The starting design is a nanobody (VHH) that sits across the strands and neighbouring loops of its target, a bacterial cold-shock domain (CSD) protein.

Target sequence: MSRHQGKVRWFNEIKGYGFIEDQNGGDVFVHASQIIIHGYKKLSQGETVYFDLKEGAKGPVAFNVDQIPENSALVENILFQSTQSSIA

Starting design: QVQLVESGGGVVQPGRSLRLSCAASGSTFNIYATGWYRQAPGKQRELVASINLIIDLINYADSVKGRFTISRDNSKNTMYLQMNSLKPEDTAVYYCYADAPPNPNDRGSPPATYWGQGTQVTVSS

In silico complex, binder last:
Amino acid sequence: MSRHQGKVRWFNEIKGYGFIEDQNGGDVFVHASQIIIHGYKKLSQGETVYFDLKEGAKGPVAFNVDQIPENSALVENILFQSTQSSIA
Amino acid sequence: QVQLVESGGGVVQPGRSLRLSCAASGSTFNIYATGWYRQAPGKQRELVASINLIIDLINYADSVKGRFTISRDNSKNTMYLQMNSLKPEDTAVYYCYADAPPNPNDRGSPPATYWGQGTQVTVSS
């Protein structure tokens, strides 16, 4: 539904996990499998990211983590809609 | 703050099995991830298997997939590596590790990695 925004506290590229500081406070766990940024599955300290938040057994967990407010599929939809509008 | 002791190494013939154990003590409540590395003579230490304890995710090195199984017994604070179909290439010192914050209240910093002393596994005819 609504995306959370946060800053990467740390991320270990070799081990594939780290923590994000949510904009509203609190540490949110992130695993490399949830990073949808094209290229390497990694994050850099201090990087602003956007994500879905779900509560896990050991605290909040980030899903669908991206550097851009919207993913590639959403960007393609915007372009498609723009093309349709031009025809009309 | 985390102490790890490996056991179960030995000398076996190719095709045989071994089960390694890693007993953890100390501040074990805060462990984020645990697993096994190995180091063969003249080579760099390499990841074999890991468990992320926050999301219960297991990962294996490609060279051991289908042959090795990592597991835990939480009641004993003990992790295991079941090594089946052993090959000469698996010969190495096996180290268990744990990632945990140096201070339980210091989640803003990268965790420290704690290592066991290692246990020798030798696969030869």
């Amino acid at each position: 539904m609504s995306r959370h925004q946060g800053k990467v506290r740390w991320f270990n590229e070799i081990k594939g996990y780290g923590f994000i500081e949510d904009q509203n406070g609190g540490d949110v766990f992130v695993h490399a499998s949830q990073i949808i940024i094209h290229g390497y599955k990694k994050l850099s300290q201090g990087e602003t990211v956007y994500f879905d938040l779900k509560e896990g057994a050991k605290g909040p967990v980030a899903f669908n983590v991206d550097q851009i407010p919207e993913n590639s599929a959403l960007v393609e939809n915007i372009l498609f809609q723009s093309t349709q509008s031009s025809i009309a | 703050q985390v102490q790890l002791v490996e056991s179960g190494g030995g000398v076996v013939q190719p095709g045989r099995s071994l089960r390694l154990s890693c007993a953890a003590s100390g501040s074990t409540f805060n462990i984020y991830a645990t697993g096994w590395y190995r180091q063969a003579p003249g080579k760099q230490r390499e990841l074999v298997a890991s468990i992320n304890l926050i999301i219960d995710l297991i990962n294996y090195a490609d060279s051991v997939k289908g042959r090795f199984t990592i597991s835990r017994d939480n009641s004993k604070n003990t992790m295991y590596l079941q090594m089946n179909s052993l090959k000469p290439e698996d010969t190495a010192v096996y180290y268990c590790y744990a990632d945990a914050p140096p201070n339980p209240n210091d989640r803003g910093s990268p965790p420290a990695t704690y290592w066991g002393q290692g246990t020798q596994v030798t696969v030869s005819s």

Numbering runs sequentially along each chain. The binder's CDR1 loop rests against target W10, Y17 and F19, CDR2 covers target F29, H31, K58 and V61, and CDR3 reaches target R9, W10, K15 and Y17. All structures and binding effects here come from computation, not measurement. Each mutant is made from the current lead, initially the starting design.

Does N52R with R107N weaken or strengthen the binder's association with the target?

Prediction: It weakens it greatly. Binder N52 lies against target F29, while binder R107 grazes target F19. The mutant cannot be placed reliably, so its contacts offer no explanation.

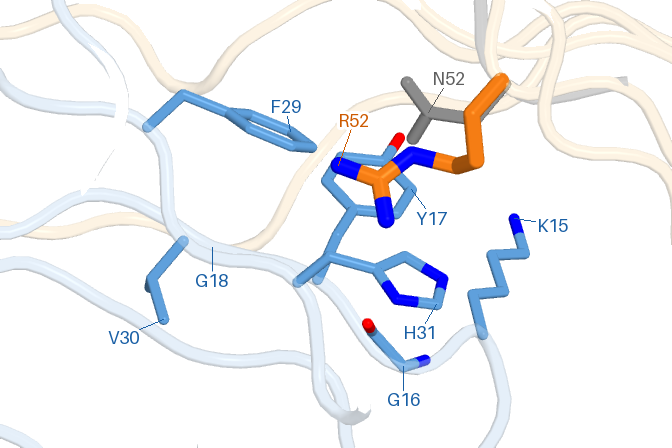
N52R is overlaid on the earlier pose near target Y17, F29 and H31, with the old side chain gray, the new one orange and target residues blue. Each close-up shows one of several predicted models, with close polar atoms joined by dashes; the description keeps to bonds found in a majority of the models.

Is Y32T with D99P better, worse or the same as the current lead for binding?

Prediction: Far worse. Binder Y32 touches target W10, Y17 and F19, and binder D99 forms a salt bridge with target K15 and a hydrogen bond with Y17. The mutant's position is uncertain, but losing that charge pair is a plausible cost.

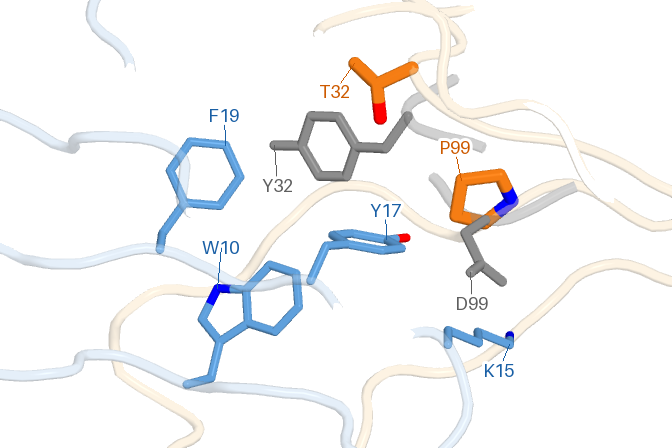
D99P and Y32T are overlaid on the earlier pose beside target W10, K15, Y17 and F19.

Are Y32F and G108S likely to make the binder stickier?

Prediction: No, likely less sticky. Binder F32 keeps target Y17 and F19 but loses W10, and binder S108 trades a backbone hydrogen bond to target R9 for simple contact. Either edit could be responsible.

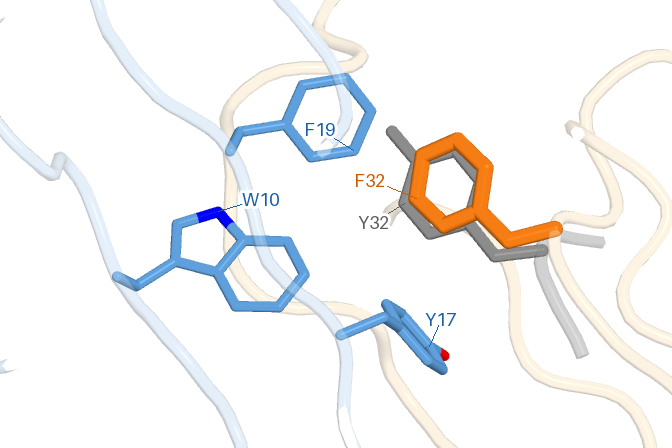
Y32F is shown with target W10, Y17 and F19.

Rank I55V with P111L against the current lead: which binds more strongly?

Prediction: Neither; they look equivalent. The shorter binder V55 keeps target F29 and H31 but misses V61, while binder L111 keeps target W10 and adds Y17. Contacts come and go elsewhere too, and may balance out. Neither edit is kept.

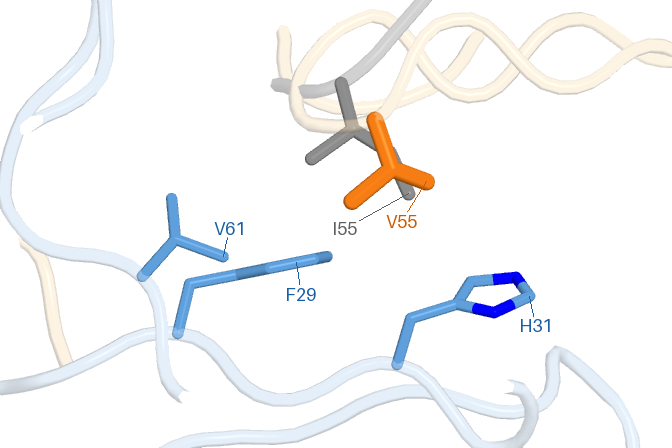
I55V is shown with target F29, H31 and V61.

Do L53V and P110G weaken or strengthen the association?

Prediction: They do neither. Binder position 53 loses its backbone hydrogen bond to target K58, and position 110 now only brushes target W10. New contacts from binder R107 to target D27 and G59 may compensate. The current lead stays.

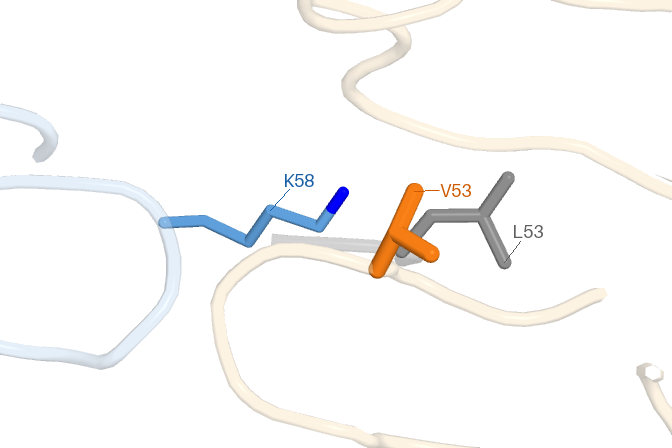
L53V appears beside target K58.

For binding, is I54T with R107K better, worse or the same?

Prediction: Worse. Binder I54 rests on target F29, and binder R107 skims target F19. No dependable arrangement emerges for the mutant, though a small, polar threonine may suit this aromatic surface poorly.

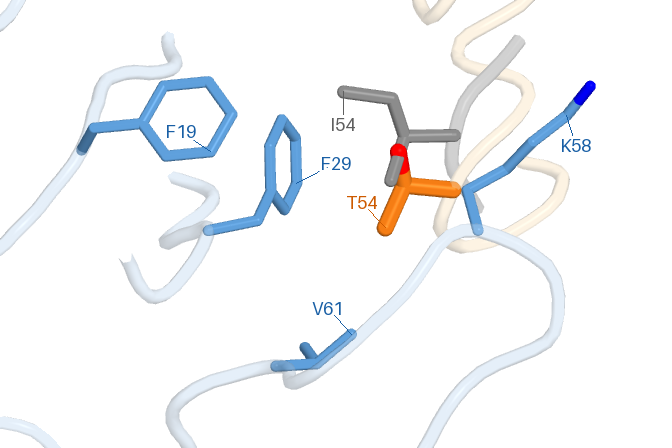
I54T appears among target F19, F29, K58 and V61.

Is D99L with R107F likely to make the binder stickier?

Prediction: No, likely much less sticky. Leucine cannot reproduce binder D99's salt bridge to target K15 or its hydrogen bond to Y17. That may explain the drop, but R107 changes too, and the new contacts are unresolved.

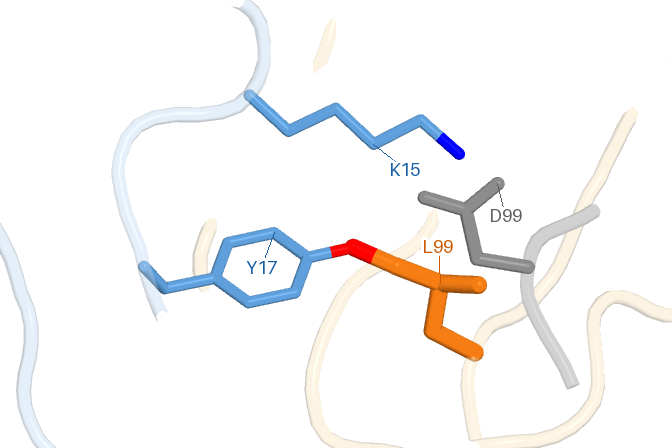
D99L is drawn with target K15 and Y17.

Which binds more strongly, N52D with T113I or the current lead?

Prediction: The current lead does. At binder position 52, aspartate would put a charge beside target F29, and isoleucine lacks the hydroxyl available to binder T113, which hydrogen-bonds to target K15. Either could hurt, though the mutant has no trustworthy placement to check.

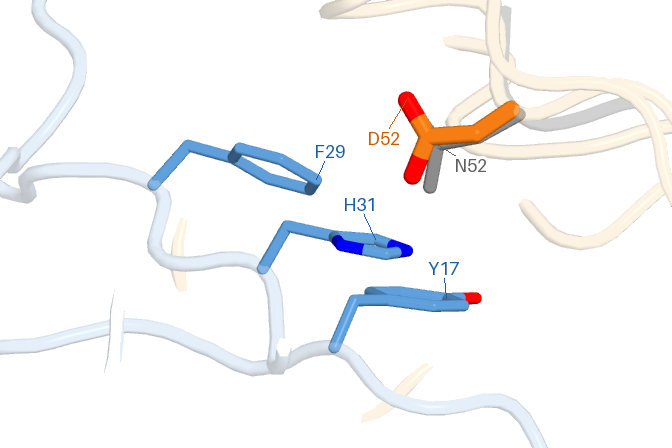
N52D is drawn with target Y17, F29 and H31.

Does I55A with S109T weaken or strengthen the association?

Prediction: It weakens it. Binder I55 nestles against target F29, H31 and V61, whereas binder S109 hardly meets target W10. The mutant's fit is unclear, but alanine may be too small where valine is tolerated.

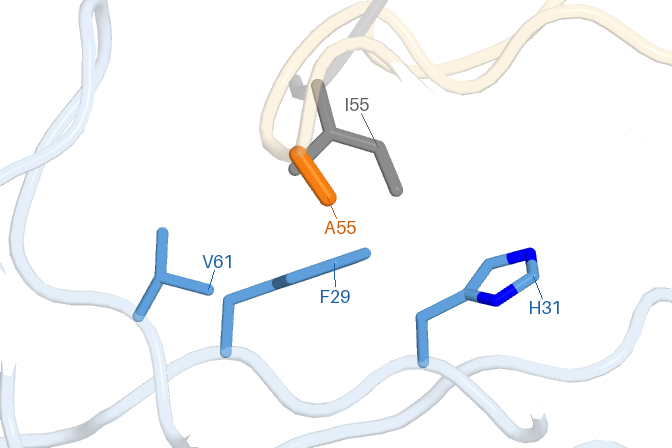
I55A is shown near target F29, H31 and V61.

Is N30S with P110E better, worse or the same for binding?

Prediction: Better, and this mutant becomes the current lead. Binder position 30 has no lasting target contact before or after, and binder E110 leans on target W10 as proline does. These contacts do not explain the gain.

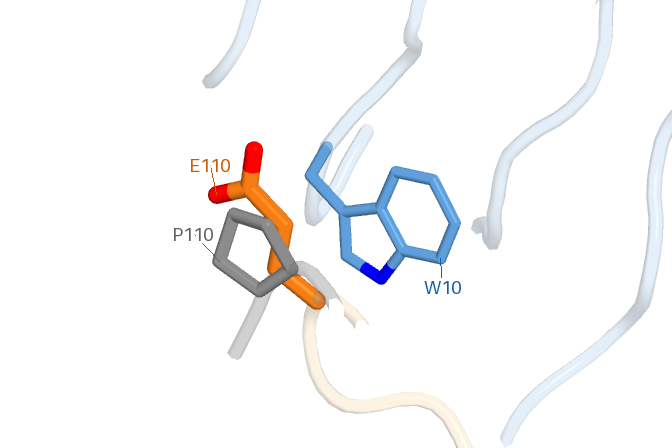
P110E appears beside target W10.

Are L53F and R107M likely to make the binder stickier?

Prediction: No, likely far less sticky. In the current lead, binder L53's backbone hydrogen-bonds to target K58, and binder R107 bonds to that lysine's backbone. Methionine cannot replace arginine as a donor, and phenylalanine might crowd the loop, but how the mutant sits is unknown.

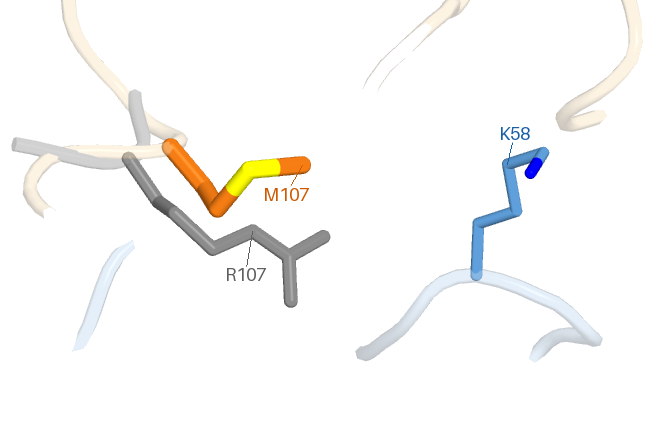
R107M appears beside target K58.

Rank D99S with T113I against the current lead: which binds more strongly?

Prediction: The current lead, by a wide margin. Binder D99 and T113 both hold target K15, through a salt bridge and a hydrogen bond respectively. The mutant finds no reliable position, perhaps because this lysine loses both partners at once.

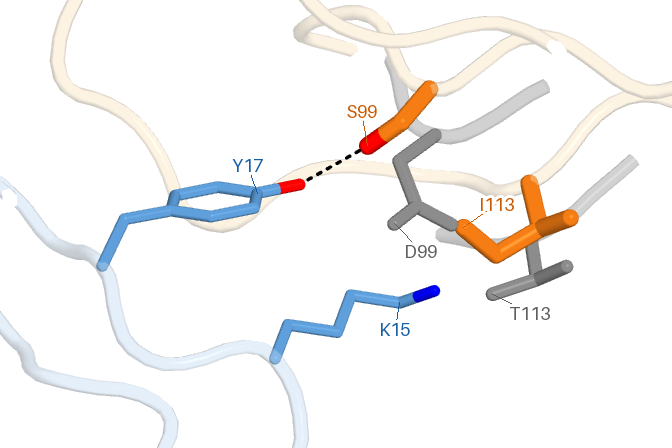
D99S and T113I are shown with target K15 and Y17.

Do D106V and G108M weaken or strengthen the association?

Prediction: They weaken it sharply. Binder D106 has a salt bridge to target R9, whereas V106 makes no consistent contact. Binder M108 keeps a backbone hydrogen bond to target W10 and adds contact with R9 and D27, but binder S109 and L53 lose their backbone bonds to the target. The added packing apparently cannot repay the polar losses.

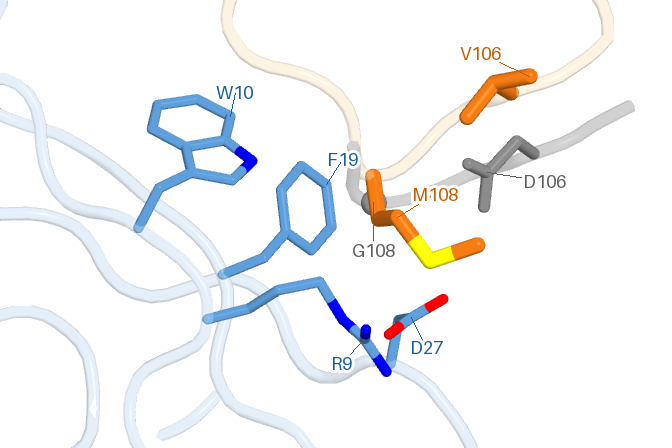
G108M and D106V are shown with target R9, W10, F19 and D27.

Is A33V with I54Y better, worse or the same for binding?

Prediction: Better, and both edits join the current lead. Binder V33 touches target Y17, as alanine does. Binder Y54 keeps isoleucine's contacts with target F19 and F29 and extends to K58, G59 and V61, while hydrogen bonds to K58 rearrange. The broad ring plausibly covers this patch more fully, although valine may contribute.

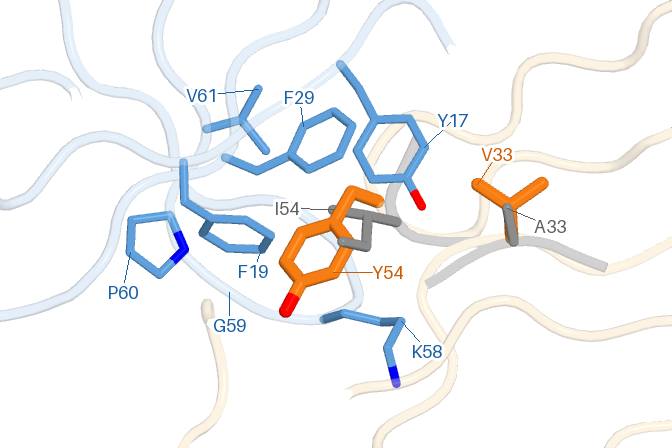
I54Y and A33V are drawn with target Y17, F19, F29, K58, G59 and V61.

Is Y54F with D99W likely to make the binder stickier?

Prediction: No, likely much less sticky. Binder position 54 loses only a hydroxyl, while bulky tryptophan replaces the aspartate bonded to target K15 and Y17. Earlier D99 mutants make the latter the likelier cause, but the new interface cannot be modelled with confidence.

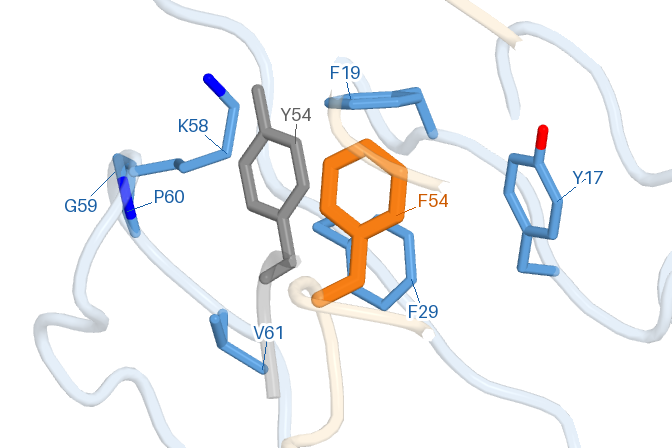
Y54F is overlaid on the earlier pose near target F19, F29, K58 and V61.

Which binds more strongly, Y32N with N52F or the current lead?

Prediction: The mutant appears stronger, and both edits are kept. Binder N32 retains contact with target Y17 and F19 and adds a hydrogen bond to Y17. Binder F52 reaches target Y17 and H31 as well as F29, and binder Y54 gains a backbone hydrogen bond with target A57. Aromatic packing and the new bonds may both help.

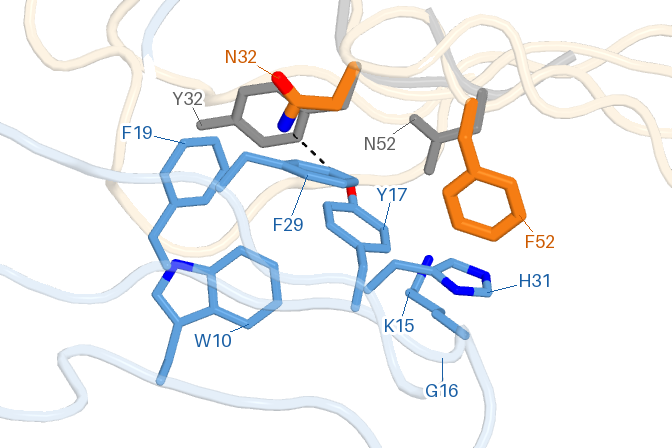
N52F and Y32N are drawn with target Y17, F19, F29 and H31.

This last mutant is the best design overall, predicted to bind far better than the start. It carries N30S, Y32N, A33V, N52F, I54Y and P110E.

Final design: QVQLVESGGGVVQPGRSLRLSCAASGSTFSINVTGWYRQAPGKQRELVASIFLYIDLINYADSVKGRFTISRDNSKNTMYLQMNSLKPEDTAVYYCYADAPPNPNDRGSEPATYWGQGTQVTVSS

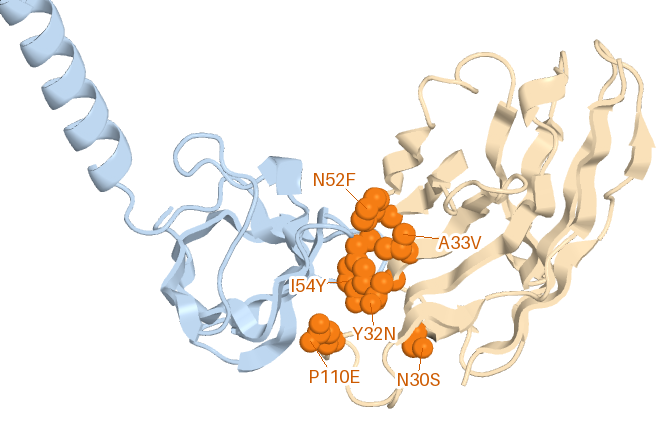
The final complex shows the target in pale blue and the binder in pale orange, with side chains that differ from the start as orange spheres.

Against this target, the predictions favor hydrophobic cover for its exposed aromatic face, with polar partners for the basic residues around it. Because the edits come in pairs, each positional preference is an inference.

In the binder's CDR2, they favor aromatic rings at 52 and 54 over target Y17, F19, F29 and H31, with a branched hydrophobic side chain at 55. In CDR1, a hydrogen-bonding asparagine at 32 and valine at 33 suit target Y17. In CDR3, they favor aspartate at 99 and threonine at 113 for target K15, and aspartate at 106 for target R9, while binder residues 108 to 111 hold target W10 through backbone bonds and packing.

The predictions argue most consistently against replacing binder D99. They also discourage a charge at 52, a small polar residue at 54, alanine at 55 and replacing G108. Binder R107 is best left alone too: it has no firm contact in the final design, yet every mutant that changes it is predicted to bind more weakly.